# Editing a minibinder against a Bacteroides acetyltransferase

The target is ribosomal-protein-alanine acetyltransferase from Bacteroides.

Target sequence: MLHIEKVEKSSEFILESVSKLISQLTSGDVYFTKSDFDNIISSECSNLYLLYNDDIIVGMFTLAHYITPTGKKYWLEDVVISEDMRGQSLGKRMVEEAIRIVSKDGKSKLMLTSKPSRIVANKLYQSVGFQKKETNVYKMDFDK

Starting binder: MLKARAMPSPGKPKRVALTPLKDPEGNEFVWALVELENGKVYAFSLPLAEELKGKSPAERMKILKEAAKEAKELARKAQ

All structures here are computed rather than measured, so read every binding outcome as a prediction.

## Design 1: Leu18 to Trp

Modelling places Leu18 to Trp below the parent sequence, here the starting binder. Leu18, on the binder's first strand, only grazes target Ile56. With Trp there is no reliable binding pose, perhaps because the indole is too bulky.

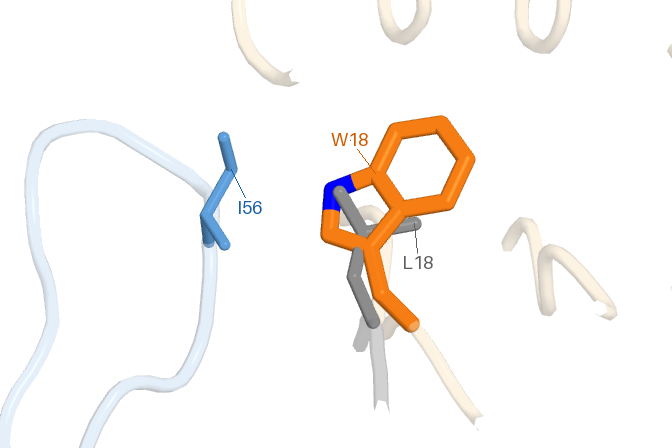
Leu18 to Trp beside target Ile56, with the old side chain gray, the new one orange and target residues blue. Throughout, dashed lines are the polar contacts of just the one model drawn; the text goes by what most predictions agree on, which may be fewer bonds.

## Design 2: Ala58 to Glu

In this binder, Ala58 to Glu has no appreciable effect on predicted binding. Ala58, on helix 3, just brushes target Gln88, and Glu finds no lasting partner.

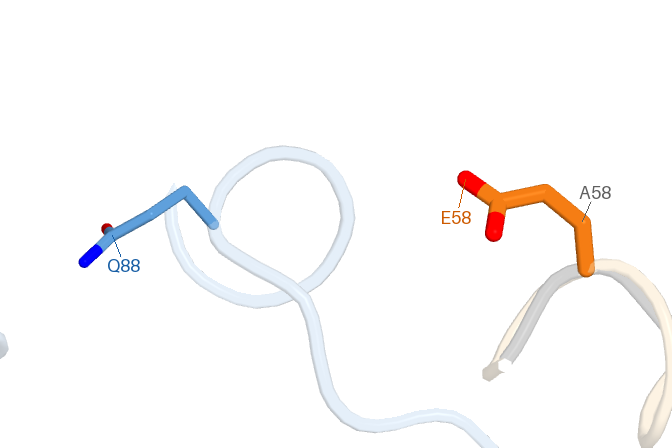
Ala58 to Glu near target Gln88.

## Design 3: Leu33 to Asn, Glu35 to Met

The binder with Leu33 to Asn and Glu35 to Met is expected to bind about as avidly as the parent sequence. Both strand 2 positions still lie against target Phe13. Position 33 loses target Glu16, while binder Arg15 gains a possibly compensating salt bridge to target Glu5.

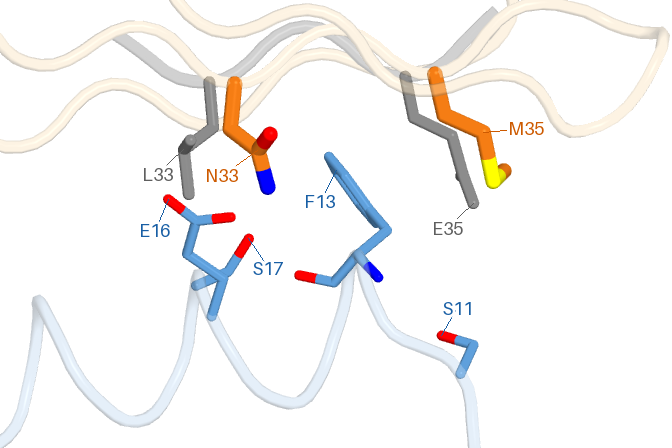
Leu33 to Asn and Glu35 to Met near target Phe13 and Glu16.

## Design 4: Pro57 to Asn

For Pro57 to Asn, the prediction is binding on par with the parent sequence. This helix 3 position exchanges packing against target Arg86 for a hydrogen bond to its backbone, apparently an even trade.

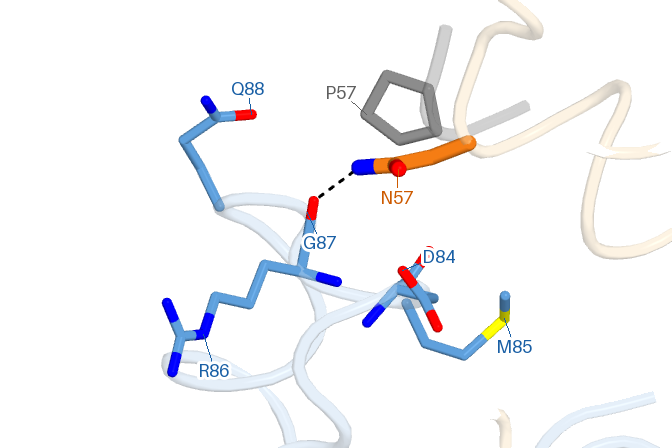
Pro57 to Asn beside target Asp84 through Gln88.

## Design 5: Leu18 to Glu, Pro20 to Arg, Leu64 to Ile

Modelling ranks Leu18 to Glu, Pro20 to Arg and Leu64 to Ile together below the parent sequence. Binder Pro20 and Leu64 originally rest against target Asp84, with Leu64 also meeting target Met85. The variant cannot be placed confidently. A carboxylate near the target's hydrophobic Ile56 may be costly, but no edit is isolated.

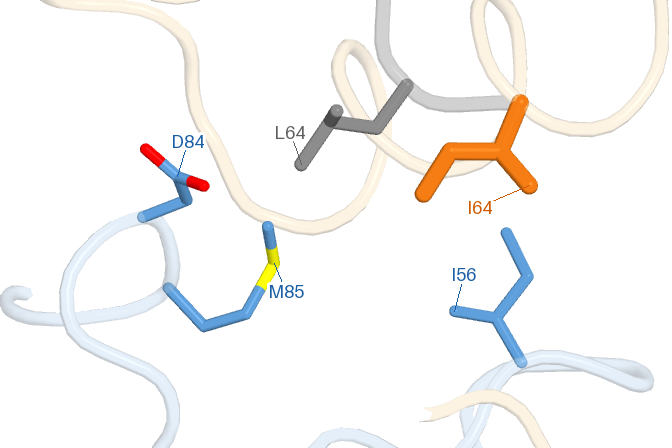
Leu64 to Ile, overlaid on the earlier pose, with target Ile56, Asp84 and Met85.

## Design 6: Leu18 to Val, Glu35 to Leu

Introduced together, Leu18 to Val and Glu35 to Leu leave predicted binding about unchanged. Val18 settles against target Ile56, and Leu35 keeps the contact with target Phe13. Binder Val16 loses its backbone hydrogen bond to target Asp55, which may cancel any gain.

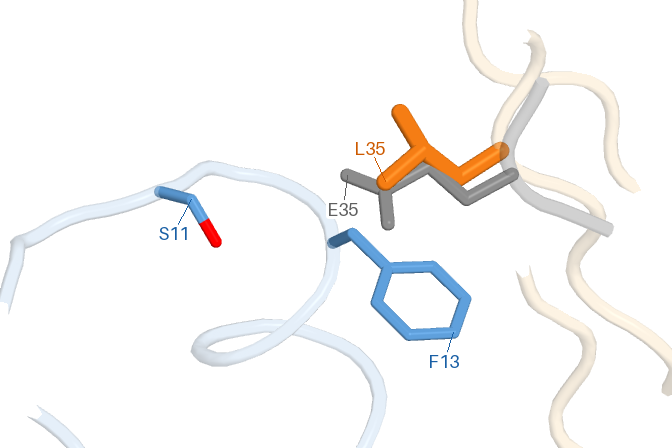
Glu35 to Leu with target Ser11 and Phe13.

## Design 7: Arg15 to Phe, Thr19 to Glu, Leu52 to Tyr

With Arg15 to Phe, Thr19 to Glu and Leu52 to Tyr, the binder is expected to bind less avidly than the parent sequence. Binder Arg15 originally hydrogen-bonds to target Tyr52, Thr19 meets target Lys20 and Gln24, and Leu52 has no stable contact. No convincing pose emerges. Phe cannot supply that hydrogen bond, though any of the edits could be responsible.

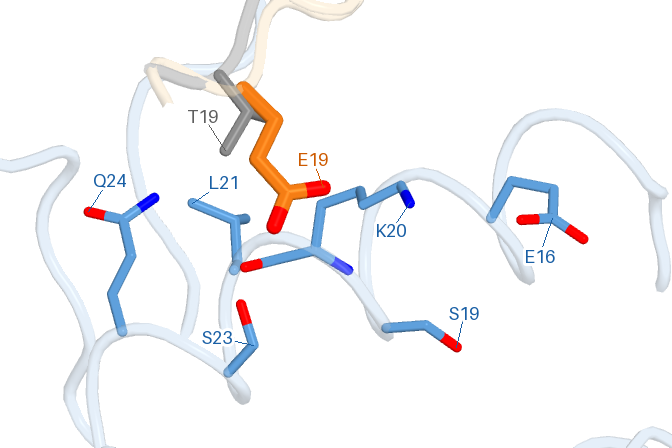
Thr19 to Glu, overlaid on the earlier pose, near target Lys20 and Gln24.

## Design 8: Val16 to Glu

The predicted outcome of Val16 to Glu is looser binding than the parent sequence. Binder Val16 pairs backbone to backbone with target Asp55, and with Glu the pose becomes uncertain. Glu favors strands less than Val and may also repel that aspartate.

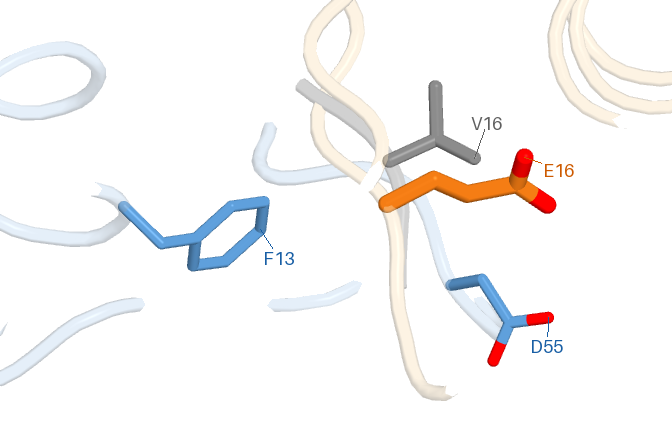
Val16 to Glu with target Phe13 and Asp55.

## Design 9: Lys14 to Asn, Arg60 to Ile, Met61 to Gly

Computation puts Lys14 to Asn, Arg60 to Ile and Met61 to Gly below the parent sequence. Binder Lys14 only skims target Asp55, but Arg60 forms a salt bridge with target Asp84 and Met61 leans on target Asn53 and Met85. Removing both charge and packing from helix 3 plausibly explains why no dependable pose remains.

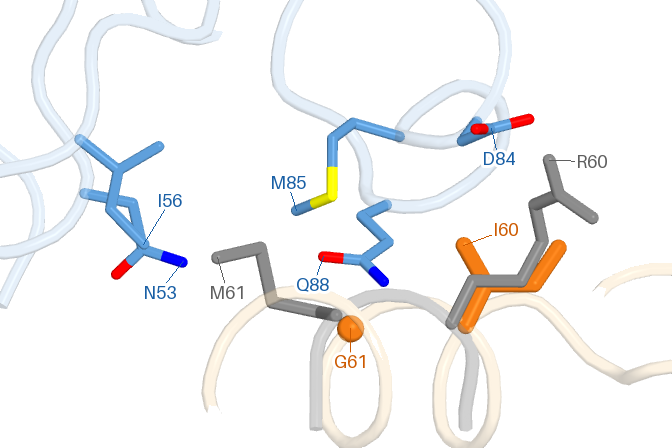
Met61 to Gly and Arg60 to Ile near target Asn53, Asp84 and Met85.

## Design 10: Leu18 to Phe, Glu35 to Asp

Introducing Leu18 to Phe and Glu35 to Asp makes little difference to predicted binding. The pose shifts, with Phe18 lying against target Asp55 and Ile56 and pairing with the former's backbone. Binder Asp35 and Arg15 let go of target Phe13, so gains and losses seem to balance.

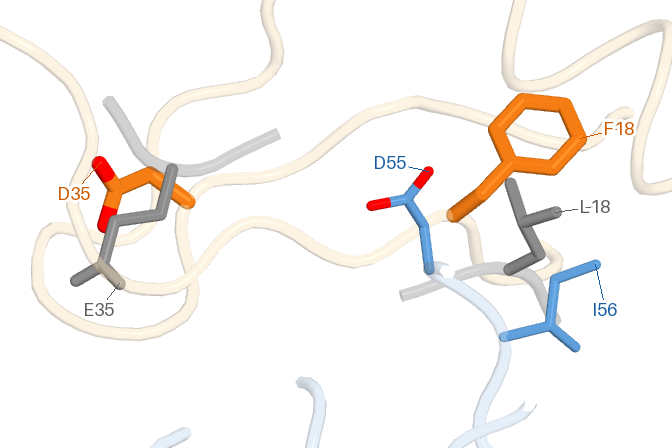
Leu18 to Phe and Glu35 to Asp, the old binder overlaid on the new pose, with target Asp55 and Ile56.

## Design 11: Ala58 to Lys

The binder with Ala58 to Lys is predicted to bind about as avidly as the parent sequence, still the starting binder. Like Ala, Lys hardly reaches target Gln88. Tolerance of either charge suggests a peripheral position.

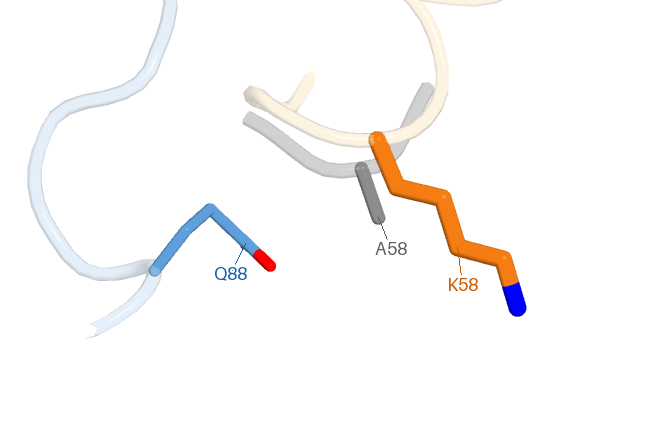
Ala58 to Lys near target Gln88.

## Design 12: Trp31 to Tyr, Arg60 to His

For Trp31 to Tyr with Arg60 to His, the prediction is tighter binding than the parent sequence. On strand 2, Tyr31 rests against target Lys20 as Trp did, while His60 gives up the salt bridge to target Asp84. These contacts do not explain the gain. Both edits carry forward.

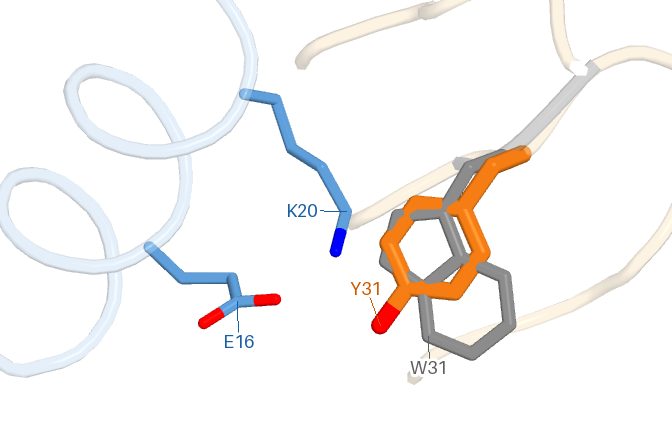
Trp31 to Tyr with target Glu16 and Lys20.

## Design 13: Pro20 to Arg, Leu21 to Glu, His60 to Arg

Modelling places Pro20 to Arg, Leu21 to Glu and His60 to Arg far above the parent sequence. On strand 1, Arg20 replaces simple packing with a salt bridge to target Asp84. Glu21 pairs with target Lys20, where Leu had no steady partner, and the restored Arg60 hydrogen-bonds to target Asp84's backbone. Complementary charges probably help, though the credit cannot be divided. This becomes the parent sequence.

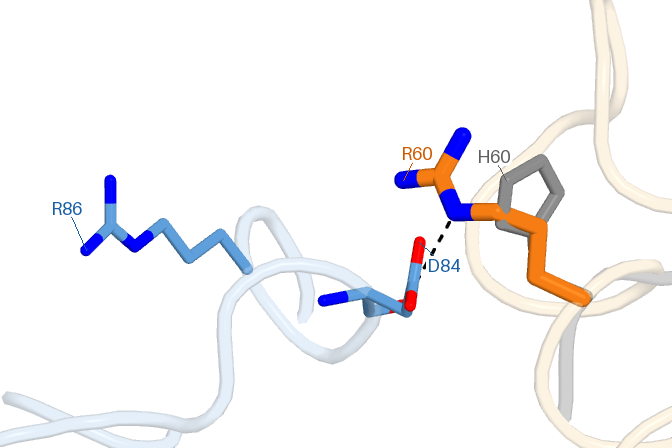
His60 to Arg with target Asp84 and Arg86.

## Design 14: Arg20 to Pro, Tyr31 to Trp

In this binder, the reversions Arg20 to Pro and Tyr31 to Trp greatly impair predicted binding. Pro20 touches target Asp84 but cannot form the salt bridge. Tyr31 in the parent sequence hydrogen-bonds to target Glu16 and lies against target Lys20, whereas Trp holds neither. Both polar links may matter.

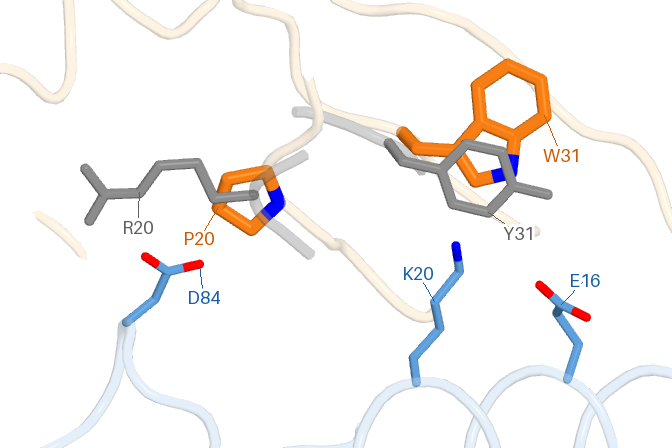
Tyr31 to Trp and Arg20 to Pro with target Glu16, Lys20 and Asp84.

## Design 15: Leu48 to Tyr

The binder with Leu48 to Tyr is expected to bind more avidly than the parent sequence. Neither residue at this helix 2 position keeps contact with the target, although binder Leu18 now nestles against target Ile56. The effect may be indirect, and its cause is unclear. Tyr48 carries forward.

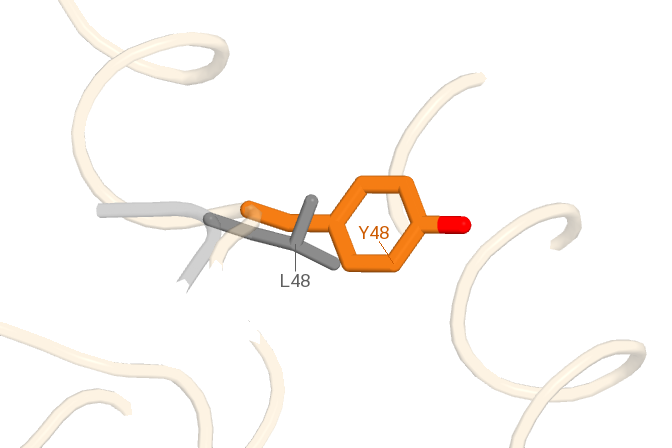
Leu48 to Tyr, with no target residue close enough to draw.

## Design 16: Leu52 to Phe

Leu52 to Phe gives a predicted looser binder than the parent sequence. On helix 2, Phe presses against target Asp84, which Leu only grazes. Binder Arg60 loses its hydrogen bonds to the backbone of target Asp84 and Arg86, and binder Leu64 loses contact with that aspartate. The ring seems to displace more useful interactions.

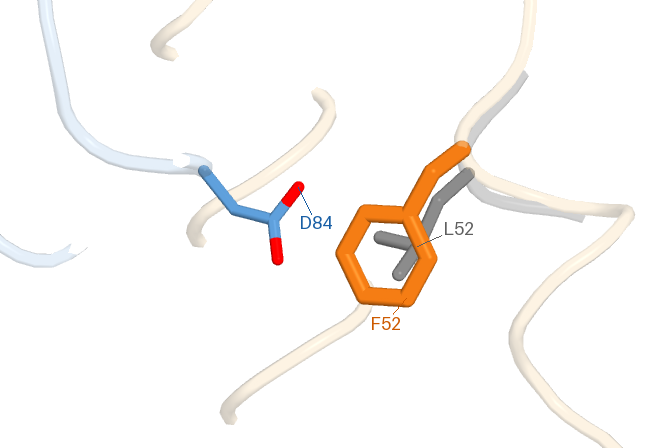
Leu52 to Phe beside target Asp84.

## Design 17: Arg20 to Pro, Lys22 to Glu

Computation ranks Arg20 to Pro with Lys22 to Glu far below the parent sequence. The salt bridge to target Asp84 disappears again, while binder position 22 has no stable contact either way. That points toward Arg20, though the charge reversal could contribute.

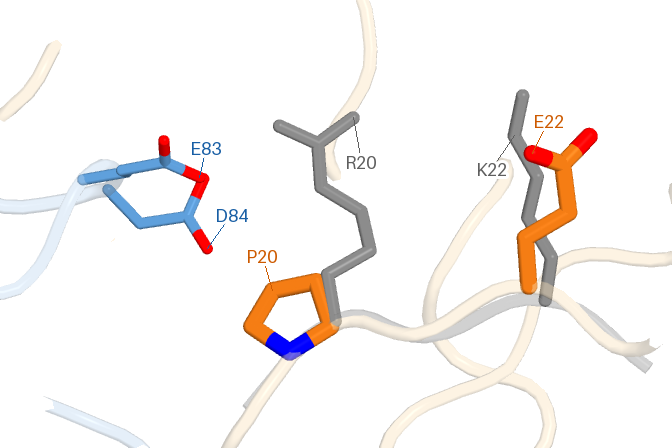
Arg20 to Pro and Lys22 to Glu with target Glu83 and Asp84.

## Design 18: Leu33 to Phe, Glu35 to Met

Together, Leu33 to Phe and Glu35 to Met impair predicted binding. Phe33 adds contact with target Glu12, but Met35 drops a hydrogen bond to target Ser11, and binder Arg15 loses its bond to target Tyr52. Met35 is tolerated in design 3, so the larger ring or the changed background may be responsible.

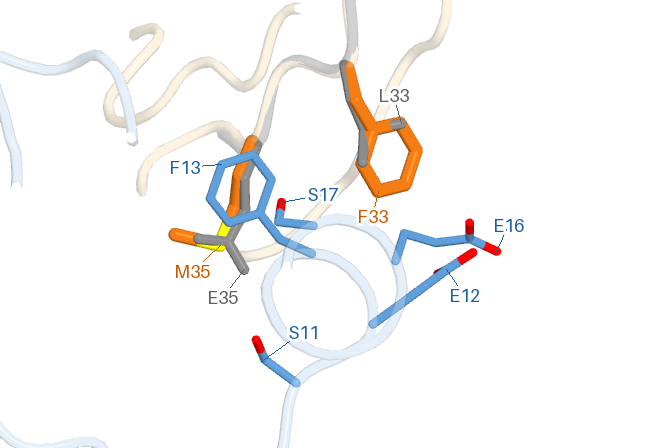
Leu33 to Phe and Glu35 to Met near target Ser11, Glu12 and Phe13.

## What this target wants from a binder

Design 15 is the best overall, predicted to bind far better than the start. It carries Pro20 to Arg, Leu21 to Glu, Trp31 to Tyr and Leu48 to Tyr, with Arg60 restored.

Final binder: MLKARAMPSPGKPKRVALTREKDPEGNEFVYALVELENGKVYAFSLPYAEELKGKSPAERMKILKEAAKEAKELARKAQ

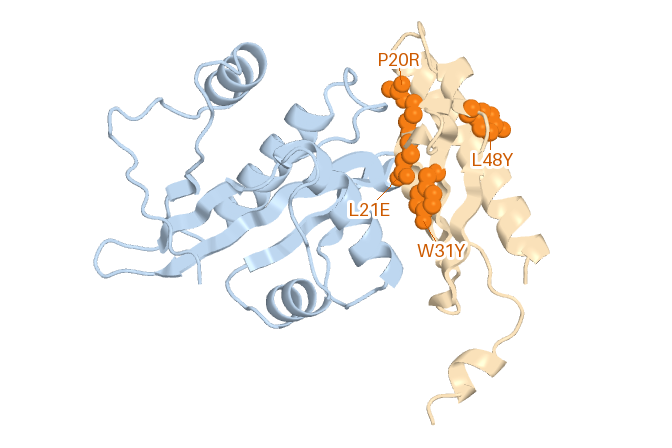
The final complex, with the target pale blue, the binder pale orange and side chains that differ from the start as orange spheres.

The predictions favor matched charges on strand 1: Arg20 for target Asp84 and Glu21 for target Lys20. They also favor keeping Arg15 for target Tyr52, and a strand-forming Val16 to pair with the backbone of target Asp55 and Ile57.

On strand 2, the preferred Tyr31 offers a hydroxyl to target Glu16, while Leu33 and Glu35 cover target Phe13. On helix 3, Arg60 bonds to the target's loop backbone, hydrophobic Met61 and Leu64 cover target Met85, and Lys65 and Lys72 pair with target Asp54 and Asp55. Binder Tyr48 is favored despite lying outside the interface.

The predictions argue against Glu16, Trp18 and Phe52 in the binder and, less directly, against returning to Pro20 or stripping helix 3 of charge and packing. Added bulk looks unhelpful where it costs existing hydrogen bonds.